# Side-chain swaps in a minibinder for a sensor histidine kinase

The target is a sensor histidine kinase from Selenomonadaceae, possibly a single domain of it.

Target sequence: DEEEVVYRVVQEGITNANRHGHAERQTITITVEQGKIYLLLYDDGEGAPVDAHGRVKEGFGLKHMKVRVGLLHGSVDYESGQAIGTRGFSLNVIIPERKDAEDFERKDR

Starting binder: MKKPKTTITIEFESKNRFTVTVDIGLEELRANPDLLEQILEAVREALRIRRRLLENGADPVTFRFRLLAQ

Structure prediction before any mutation:
Amino acid sequence: DEEEVVYRVVQEGITNANRHGHAERQTITITVEQGKIYLLLYDDGEGAPVDAHGRVKEGFGLKHMKVRVGLLHGSVDYESGQAIGTRGFSLNVIIPERKDAEDFERKDR
Amino acid sequence: MKKPKTTITIEFESKNRFTVTVDIGLEELRANPDLLEQILEAVREALRIRRRLLENGADPVTFRFRLLAQ
Repeated sequence: DEEEVVYRVVQEGITNANRHGHAERQTITITVEQGKIYLLLYDDGEGAPVDAHGRVKEGFGLKHMKVRVGLLHGSVDYESGQAIGTRGFSLNVIIPERKDAEDFERKDR
Repeated sequence: MKKPKTTITIEFESKNRFTVTVDIGLEELRANPDLLEQILEAVREALRIRRRLLENGADPVTFRFRLLAQ
């Protein structure tokens, strides 16, 4: 399950950088350390649009990503350069690598 | 060098740290419709390589693998 969510996060990140941010370069770093998977995605594009309060206007893809990551008890954080008048979009996802996911499985009757 | 190519670097830095770095030239991605799938499969394969190394008790060694767009 974790590996599939990593796949989808990377896929969504590339799609956003390519189609919406018009980025020239993107760097994706995936680190697995001490039972956690860390994904850091940065692109040099225009960044995600923000509202009047500087908050990212989440599209369907970002919302769906948060659901997928949340099901694994992970976290999603992102920052758009547009919030501070510059370029770029960064996405930081943390996913527990739960070899012991079975420890939380519900007991069936 | 004119335009950087897409690269994927896999590092098994210690017994407790594994890193995959993907540097993407998005102009190259736009010009090559298969490149997205290739990147995604390379990430998946890198994670599988890590799993196999840990299962076999492999000593941590630094190695790098670079995927150039073809």

All structures and binding effects here come from computational prediction, not laboratory measurement.

## Step 1: Asn23, Tyr40, Thr43, Ile47

The binder takes asparagine in place of Asp23, tyrosine for Leu40, threonine for Val43 and isoleucine for Leu47. Leu40 rests on target Tyr7, Val10 and Gln11, Val43 on target Ile30, and Leu47 on target Glu3 and Val6.

After these swaps, the binder is predicted to bind far more loosely. Tyr40 and Ile47 keep the same partners, but Thr43 only grazes target Ile30, so lost hydrophobic packing may contribute.

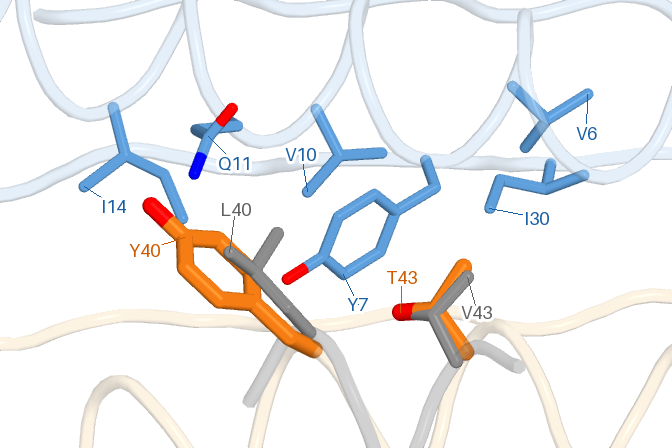
Tyrosine for Leu40 and threonine for Val43 near target Tyr7, Val10 and Ile30, with old side chains gray, new ones orange and target residues blue. Only one of the repeated predictions is pictured each time, with dashes for its possible hydrogen bonds; some don't hold up in repeat predictions, and the text doesn't count them.

## Step 2: Ile20, Ile21, Asn25, Phe26

Isoleucines replace Val20 and Thr21, asparagine Gly25, and phenylalanine Leu26. Val20 pairs backbones with target Ile30, while Leu26 touches target Ala17, Ala23 and Glu24.

In the prediction, this appears to boost binding, making it the incumbent, the design that later swaps build on. Ile20 adds packing against target Ile30, and Phe26 also reaches target Ile14, Asn18, Arg25 and Gln26. Either larger side chain could help by burying more surface.

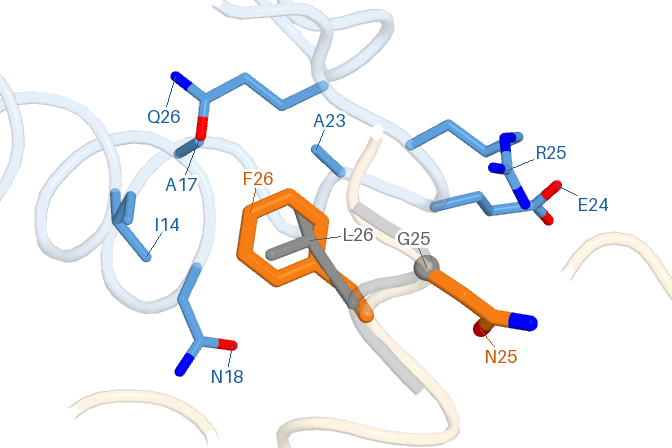
Phenylalanine for Leu26 and asparagine for Gly25, near target Ile14, Asn18 and Glu24.

## Step 3: Asp4, Glu24, Asp44, Met47

Aspartates replace Pro4 and Arg44, glutamate Ile24, and methionine Leu47. The old residues touch target Arg25, Tyr7, Ile14 and Val6, respectively.

This form is predicted to perform far worse than the incumbent. Those contacts fade, the binder shifts, and its strand pairs in a different register. Putting a charge against hydrophobic target Ile14 is one plausible cause.

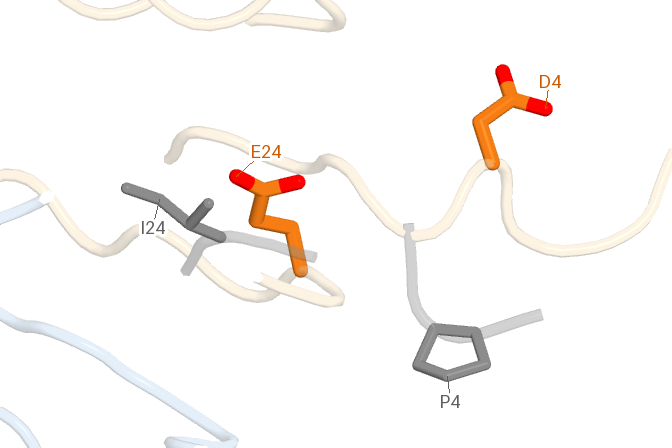
Glutamate for Ile24 and aspartate for Pro4, with the old binder overlaid on the new pose.

## Step 4: Asn15, Lys16, Lys22

Asparagine replaces Lys15, and lysines replace Asn16 and Val22. Only Val22 is firmly engaged, pairing backbones with target Ile28.

The model suggests that affinity ends up much lower. Lys22 keeps the pairing, so no broken bond explains the drop, though its charge may suit that greasy neighborhood poorly.

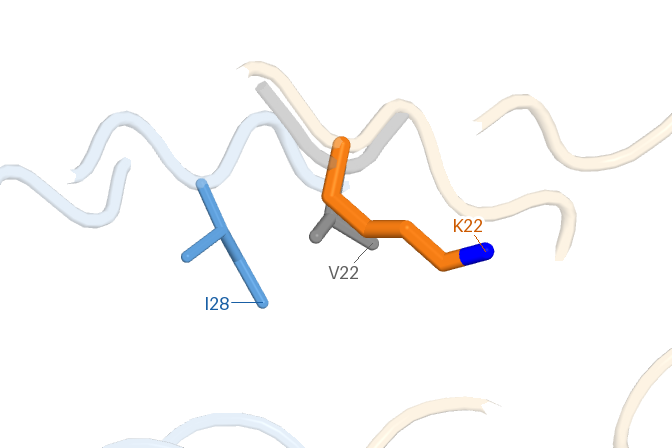
Lysine in place of Val22, beside target Ile28.

## Step 5: Arg4, Met26

Consider arginine in place of Pro4, whose backbone bonds to target Arg25, and methionine in place of Phe26, which spans the target patch around Ala17.

The pair tends to leave predicted binding alone, so the incumbent stays. Arg4 keeps the bond despite the neighboring like charge. Met26 misses target Ile14 and Gln26 but perhaps covers enough of the rest.

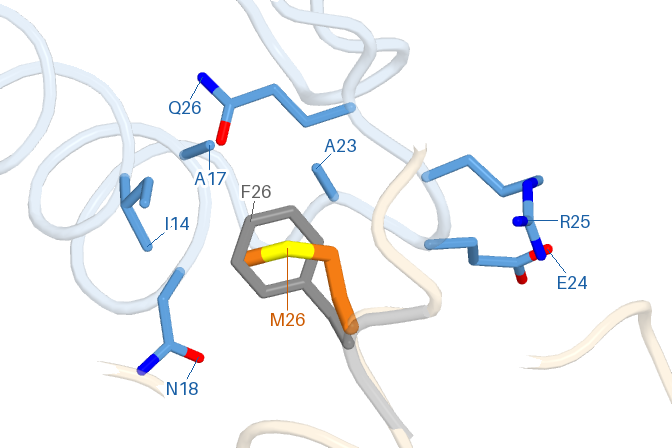
Methionine in place of Phe26, near target Ala17, Asn18 and Ala23.

## Step 6: Lys4, Gly16, Glu23

Lysine replaces Pro4, glycine Asn16, and glutamate Asp23. Pro4 and Asp23 both engage target Arg25, the latter through a salt bridge.

After these swaps, the binder is expected to bind as before, and they are dropped. Both bonds to target Arg25 disappear, suggesting that neither is essential.

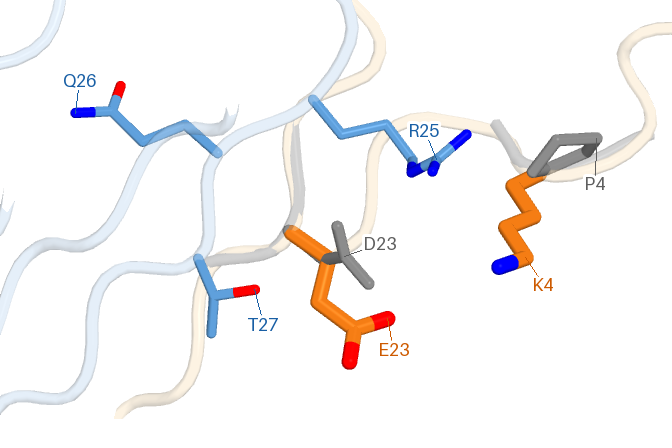
Glutamate for Asp23 and lysine for Pro4, near target Arg25, Gln26 and Thr27.

## Step 7: Gly16, Ser25

Glycine goes in place of Asn16, which brushes target Val32 through Gln34, and serine in place of Asn25, which skims target Glu24 and Arg25.

Computationally, the pair appears neutral and is not kept. Both new residues remain peripheral, which may explain the tolerance.

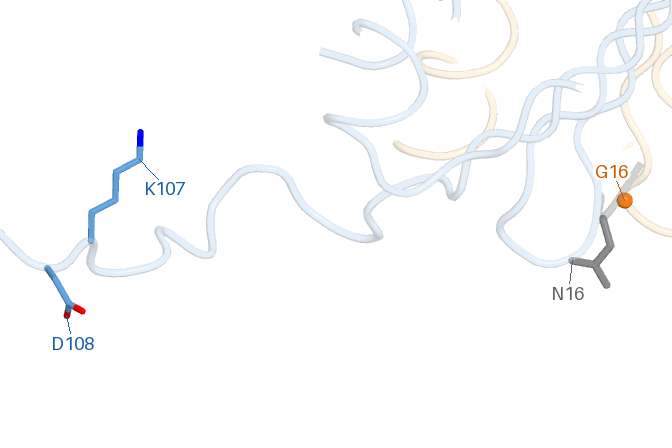
Glycine in place of Asn16, with target Lys107 and Asp108.

## Step 8: Asp25, Gln27, Arg43

Aspartate replaces Asn25, glutamine Glu27, and arginine Val43. None is closely engaged, with Val43 now only grazing target Val6 and Ile30.

This form is predicted to perform on a par with the incumbent, which stays. Arg43 forms salt bridges with target Glu2 and Glu3, possibly offset by losses such as binder Arg30's hydrogen bond to target Asn18.

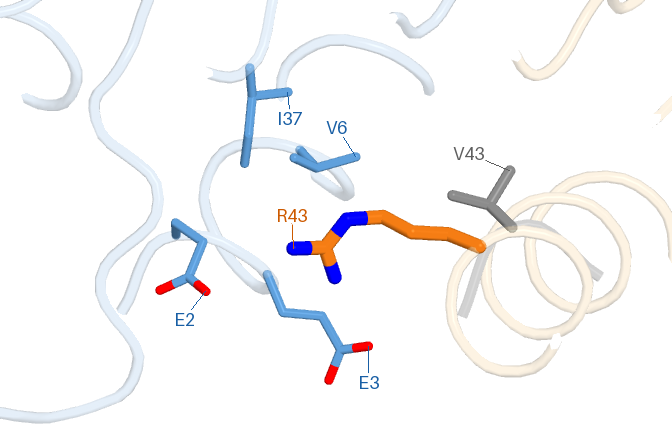
Arginine for Val43 near target Glu2 and Glu3, with the old binder overlaid on the new pose.

## Step 9: Arg4, Asp21, Phe22

Arginine replaces Pro4, aspartate Ile21, and phenylalanine Val22. Ile21 skims target Thr27 through Thr29, while Val22 pairs with target Ile28.

The model suggests that this leaves affinity lower than before. Yet Asp21 gains a hydrogen bond to target Thr29, and Phe22 leans on target Ile28. The contacts do not explain the loss.

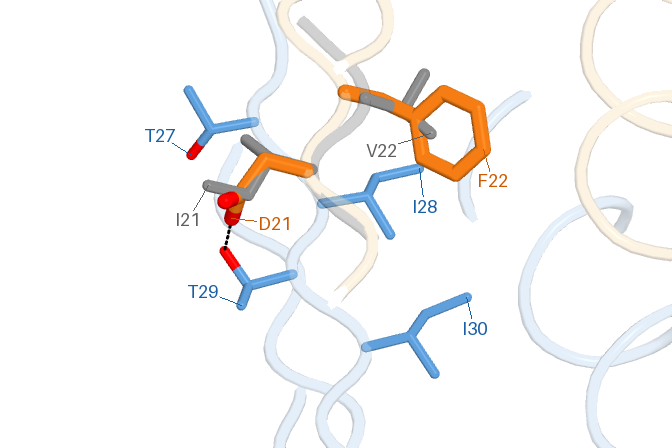
Phenylalanine for Val22 and aspartate for Ile21, near target Ile28 and Thr29.

## Step 10: Met17, Trp20, Ser23, Met24

Consider methionines in place of Arg17 and Ile24, tryptophan for Ile20 and serine for Asp23. Arg17 and Asp23 form salt bridges with target Glu33 and Arg25; the isoleucines touch target Ile14 and Ile30.

The set tends to worsen predicted binding sharply. Backbone pairing survives, but both bridges go. Since Asp23's looked dispensable in step 6, losing Arg17 or reshaping the hydrophobic side chains seems likelier to matter.

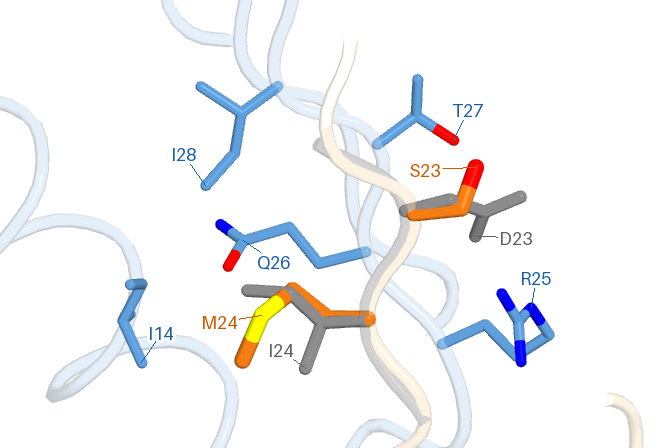
Methionine for Ile24 and serine for Asp23, near target Ile14 and Arg25.

## Step 11: Gln22, Trp23, His47

Glutamine replaces Val22, tryptophan Asp23, and histidine Leu47, whose respective target partners include Ile28, Arg25 and Val6.

After these swaps, the binder is predicted to bind far more loosely. Trp23 gives up the salt bridge, while Gln22 and His47 keep their contacts. Their greater polarity may be costly beside hydrophobic target residues.

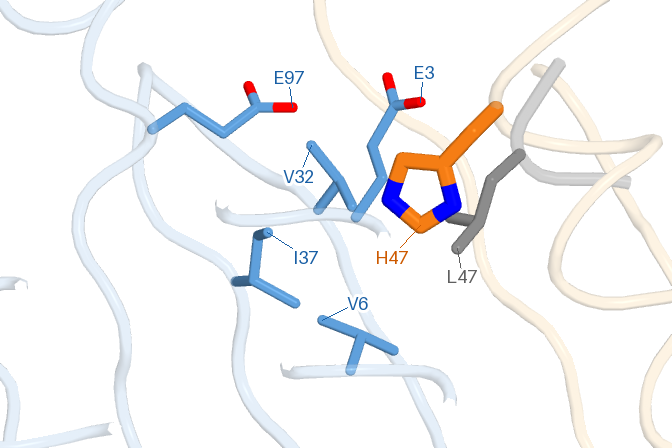
Histidine in place of Leu47, near target Glu3 and Val6.

## Step 12: Glu5, His16, Tyr18, Tyr24

Glutamate replaces Lys5, histidine Asn16, and tyrosines Phe18 and Ile24. The last two pair backbones with target Val32 and Gln26.

In the prediction, this appears to compromise binding severely. Tyr24 still touches target Ile14 and Gln26, but both backbone pairings vanish, suggesting a strand loosened at both ends.

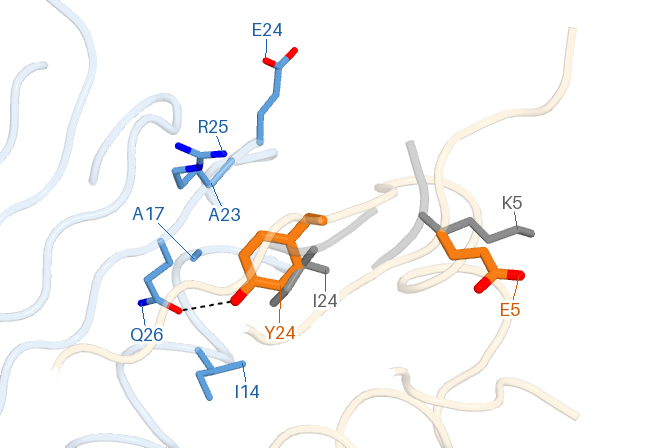
Tyrosine for Ile24 and glutamate for Lys5 near target Ile14, Arg25 and Gln26, with the old binder overlaid on the new pose.

## Step 13: Ile26, Trp36, Tyr47

Isoleucine replaces Phe26, tryptophan Leu36, and tyrosine Leu47. Phe26 and Leu36 share target Ile14, while Leu47 meets target Glu3 and Val6.

This form is predicted to perform worse than the incumbent. The new aromatics gain contacts, but Ile26 loses target Ile14, Ala17, Asn18 and Gln26. It may be too short to reach the target helix.

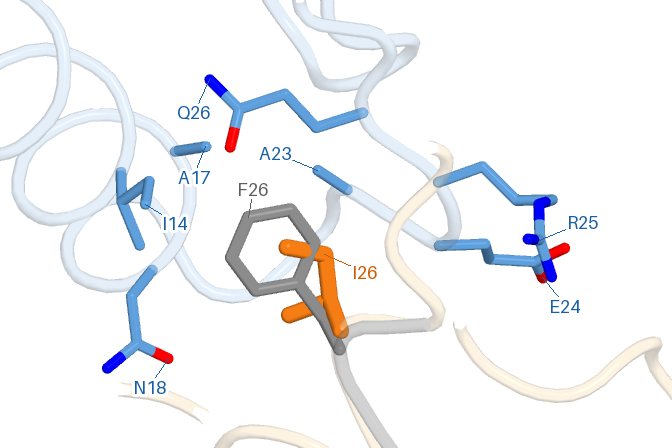
Isoleucine in place of Phe26, with target Ile14, Ala17 and Asn18.

## Step 14: Gln12, Asp16

Glutamine goes in place of Phe12, which has no lasting target contact, and aspartate in place of Asn16, which brushes target Val32 through Gln34.

The model suggests that affinity ends up higher, and this becomes the incumbent. The contacts are unchanged and offer no explanation.

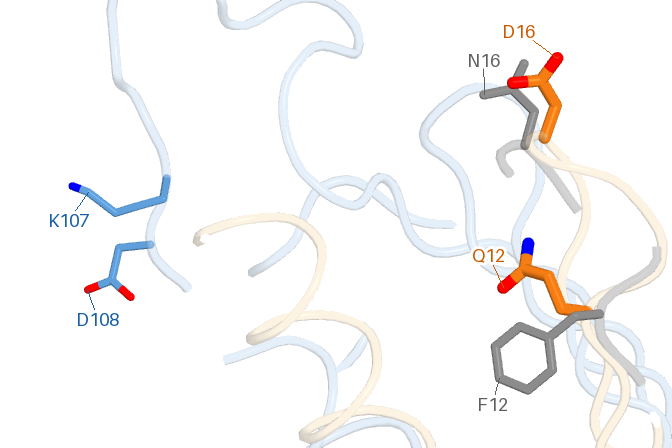
Aspartate for Asn16 and glutamine for Phe12, with target Lys107 and Asp108.

## Step 15: Tyr29, Lys30, Tyr40, Ala47

Consider tyrosines in place of Leu29 and Leu40, lysine for Arg30 and alanine for Leu47. Arg30 hydrogen-bonds to target Asn18 and Ala23, while Leu40 and Leu47 lie against the target helix.

The set tends to worsen predicted binding greatly. Tyr29 settles against target Asn18, but Lys30 loses both bonds and Ala47 no longer reaches target Val6. Either loss could matter.

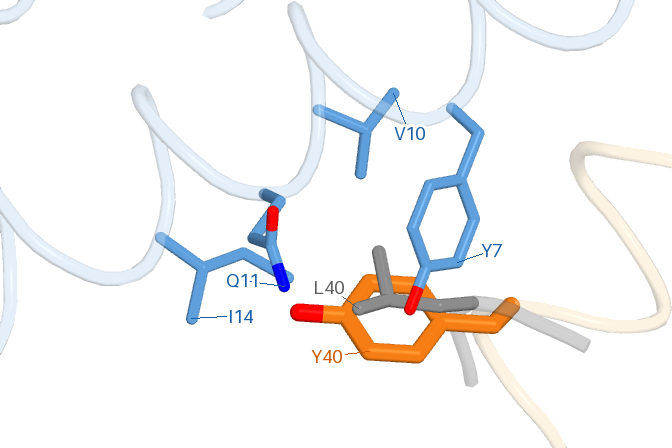
Tyrosine in place of Leu40, near target Tyr7, Val10 and Gln11.

## Step 16: Gln1, Ile19, Phe32

Glutamine replaces Met1, isoleucine Thr19, and phenylalanine Asn32. Only Thr19 touches the target, lightly, at Thr29 through Thr31.

After these swaps, the binder is predicted to bind more tightly and becomes the incumbent. No new contacts account for it, although strand-friendly isoleucine might steady the binder.

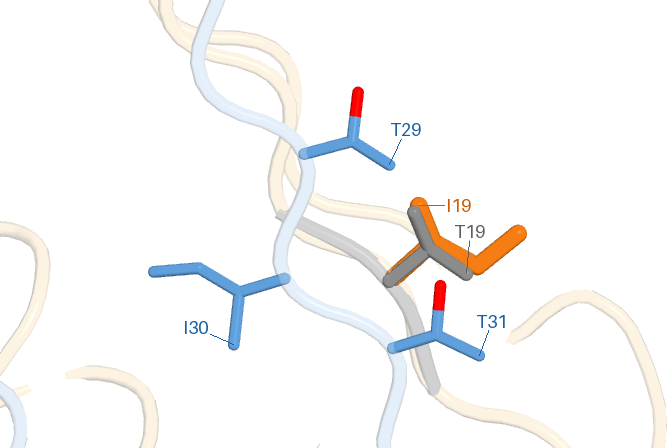
Isoleucine in place of Thr19, near target Thr29, Ile30 and Thr31.

## Step 17: Glu5, Glu30, Lys44, Tyr50

Glutamates replace Lys5 and Arg30, lysine Arg44, and tyrosine Arg50. The arginines engage target Asn18, Glu4 and Glu97, respectively.

Computationally, this appears to compromise binding. Lys44 preserves its salt bridge, but Glu30 loses its hydrogen bonds and Tyr50 disengages. Shedding positive charge probably suits this acidic surface poorly.

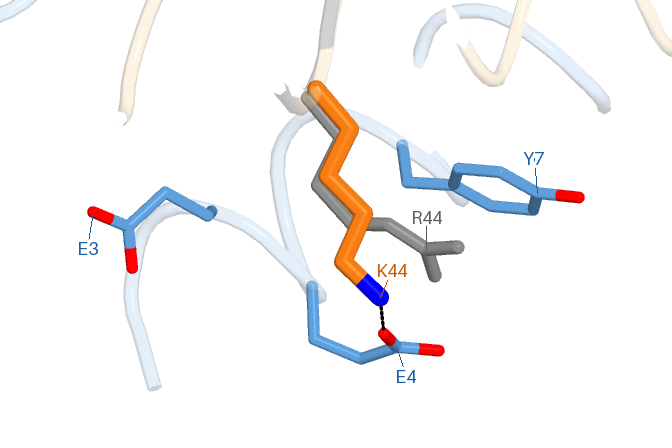
Lysine in place of Arg44, near target Glu3, Glu4 and Tyr7.

## Step 18: Leu18, Met22, Trp24, Met47

Leucine replaces Phe18, tryptophan Ile24, and methionines Val22 and Leu47. Their respective target partners include Val32, Ile14, Ile28 and Val6.

This form is predicted to perform far worse than the incumbent. Met22 and Trp24 add packing against target Ile28, but binder Pro4 and Arg17 lose contacts. Extra bulk may strain the fit.

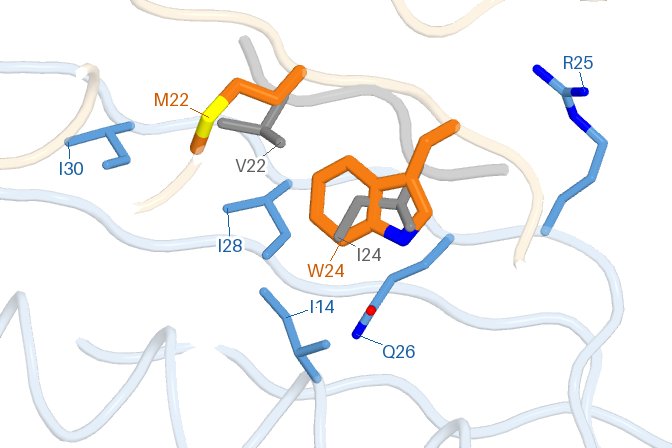
Tryptophan for Ile24 and methionine for Val22, near target Ile14 and Ile28.

## Step 19: Phe21, Ile40, Asp51

Phenylalanine replaces Ile21, isoleucine Leu40, and aspartate Arg51. Leu40 touches target Tyr7, Val10 and Gln11, and Arg51 forms a salt bridge with target Glu3.

The model suggests that this lowers affinity. Ile40 loses target Tyr7, and Asp51 puts a negative charge beside target Glu3, probably turning attraction into repulsion.

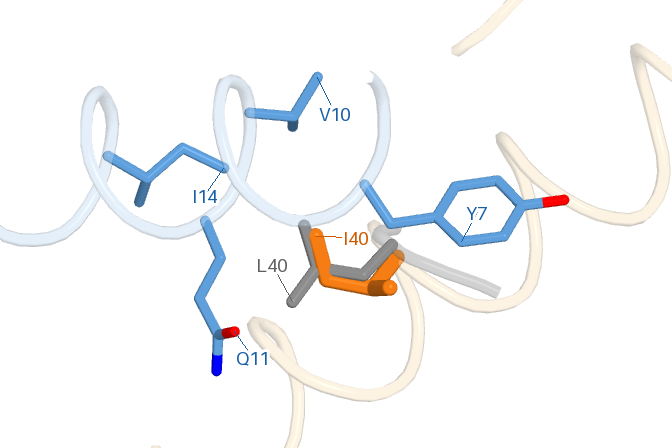
Isoleucine in place of Leu40, with target Tyr7, Val10 and Gln11.

## What this target wants

The best design carries the swaps from steps 2, 14 and 16 and is predicted to bind far better than the start.

Final binder: QKKPKTTITIEQESKDRFIIIVDINFEELRAFPDLLEQILEAVREALRIRRRLLENGADPVTFRFRLLAQ

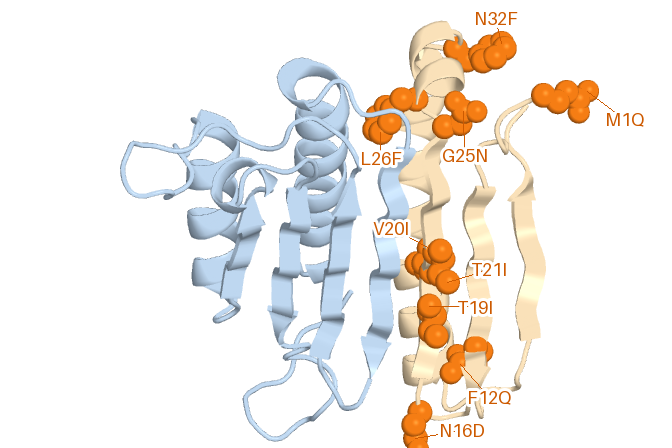
The final complex, with the target pale blue, the binder pale orange and side chains that differ from the start as orange spheres.

Because swaps always come in groups, individual preferences are inferences. The predictions favor a binder strand whose Phe18, Ile20, Val22 and Ile24 pair backbones with target Val32, Ile30, Ile28 and Gln26. Binder positions 22 and 24 seem to need compact, branched hydrophobic side chains, since every set placing something longer or more polar there loses ground.

Beside that strand, they favor a far-reaching hydrophobic residue at binder position 26, phenylalanine or perhaps methionine, and Arg30 bonding to target Asn18 and Ala23. Binder leucines 36, 40 and 47 cover the target helix, while arginines 17, 44, 48, 50 and 51 meet acidic target residues.

Binder positions 4, 16 and 25 look more forgiving. The predictions argue against trading interface arginines for acids, disturbing the strand pairing, or adding bulk merely to gain contacts.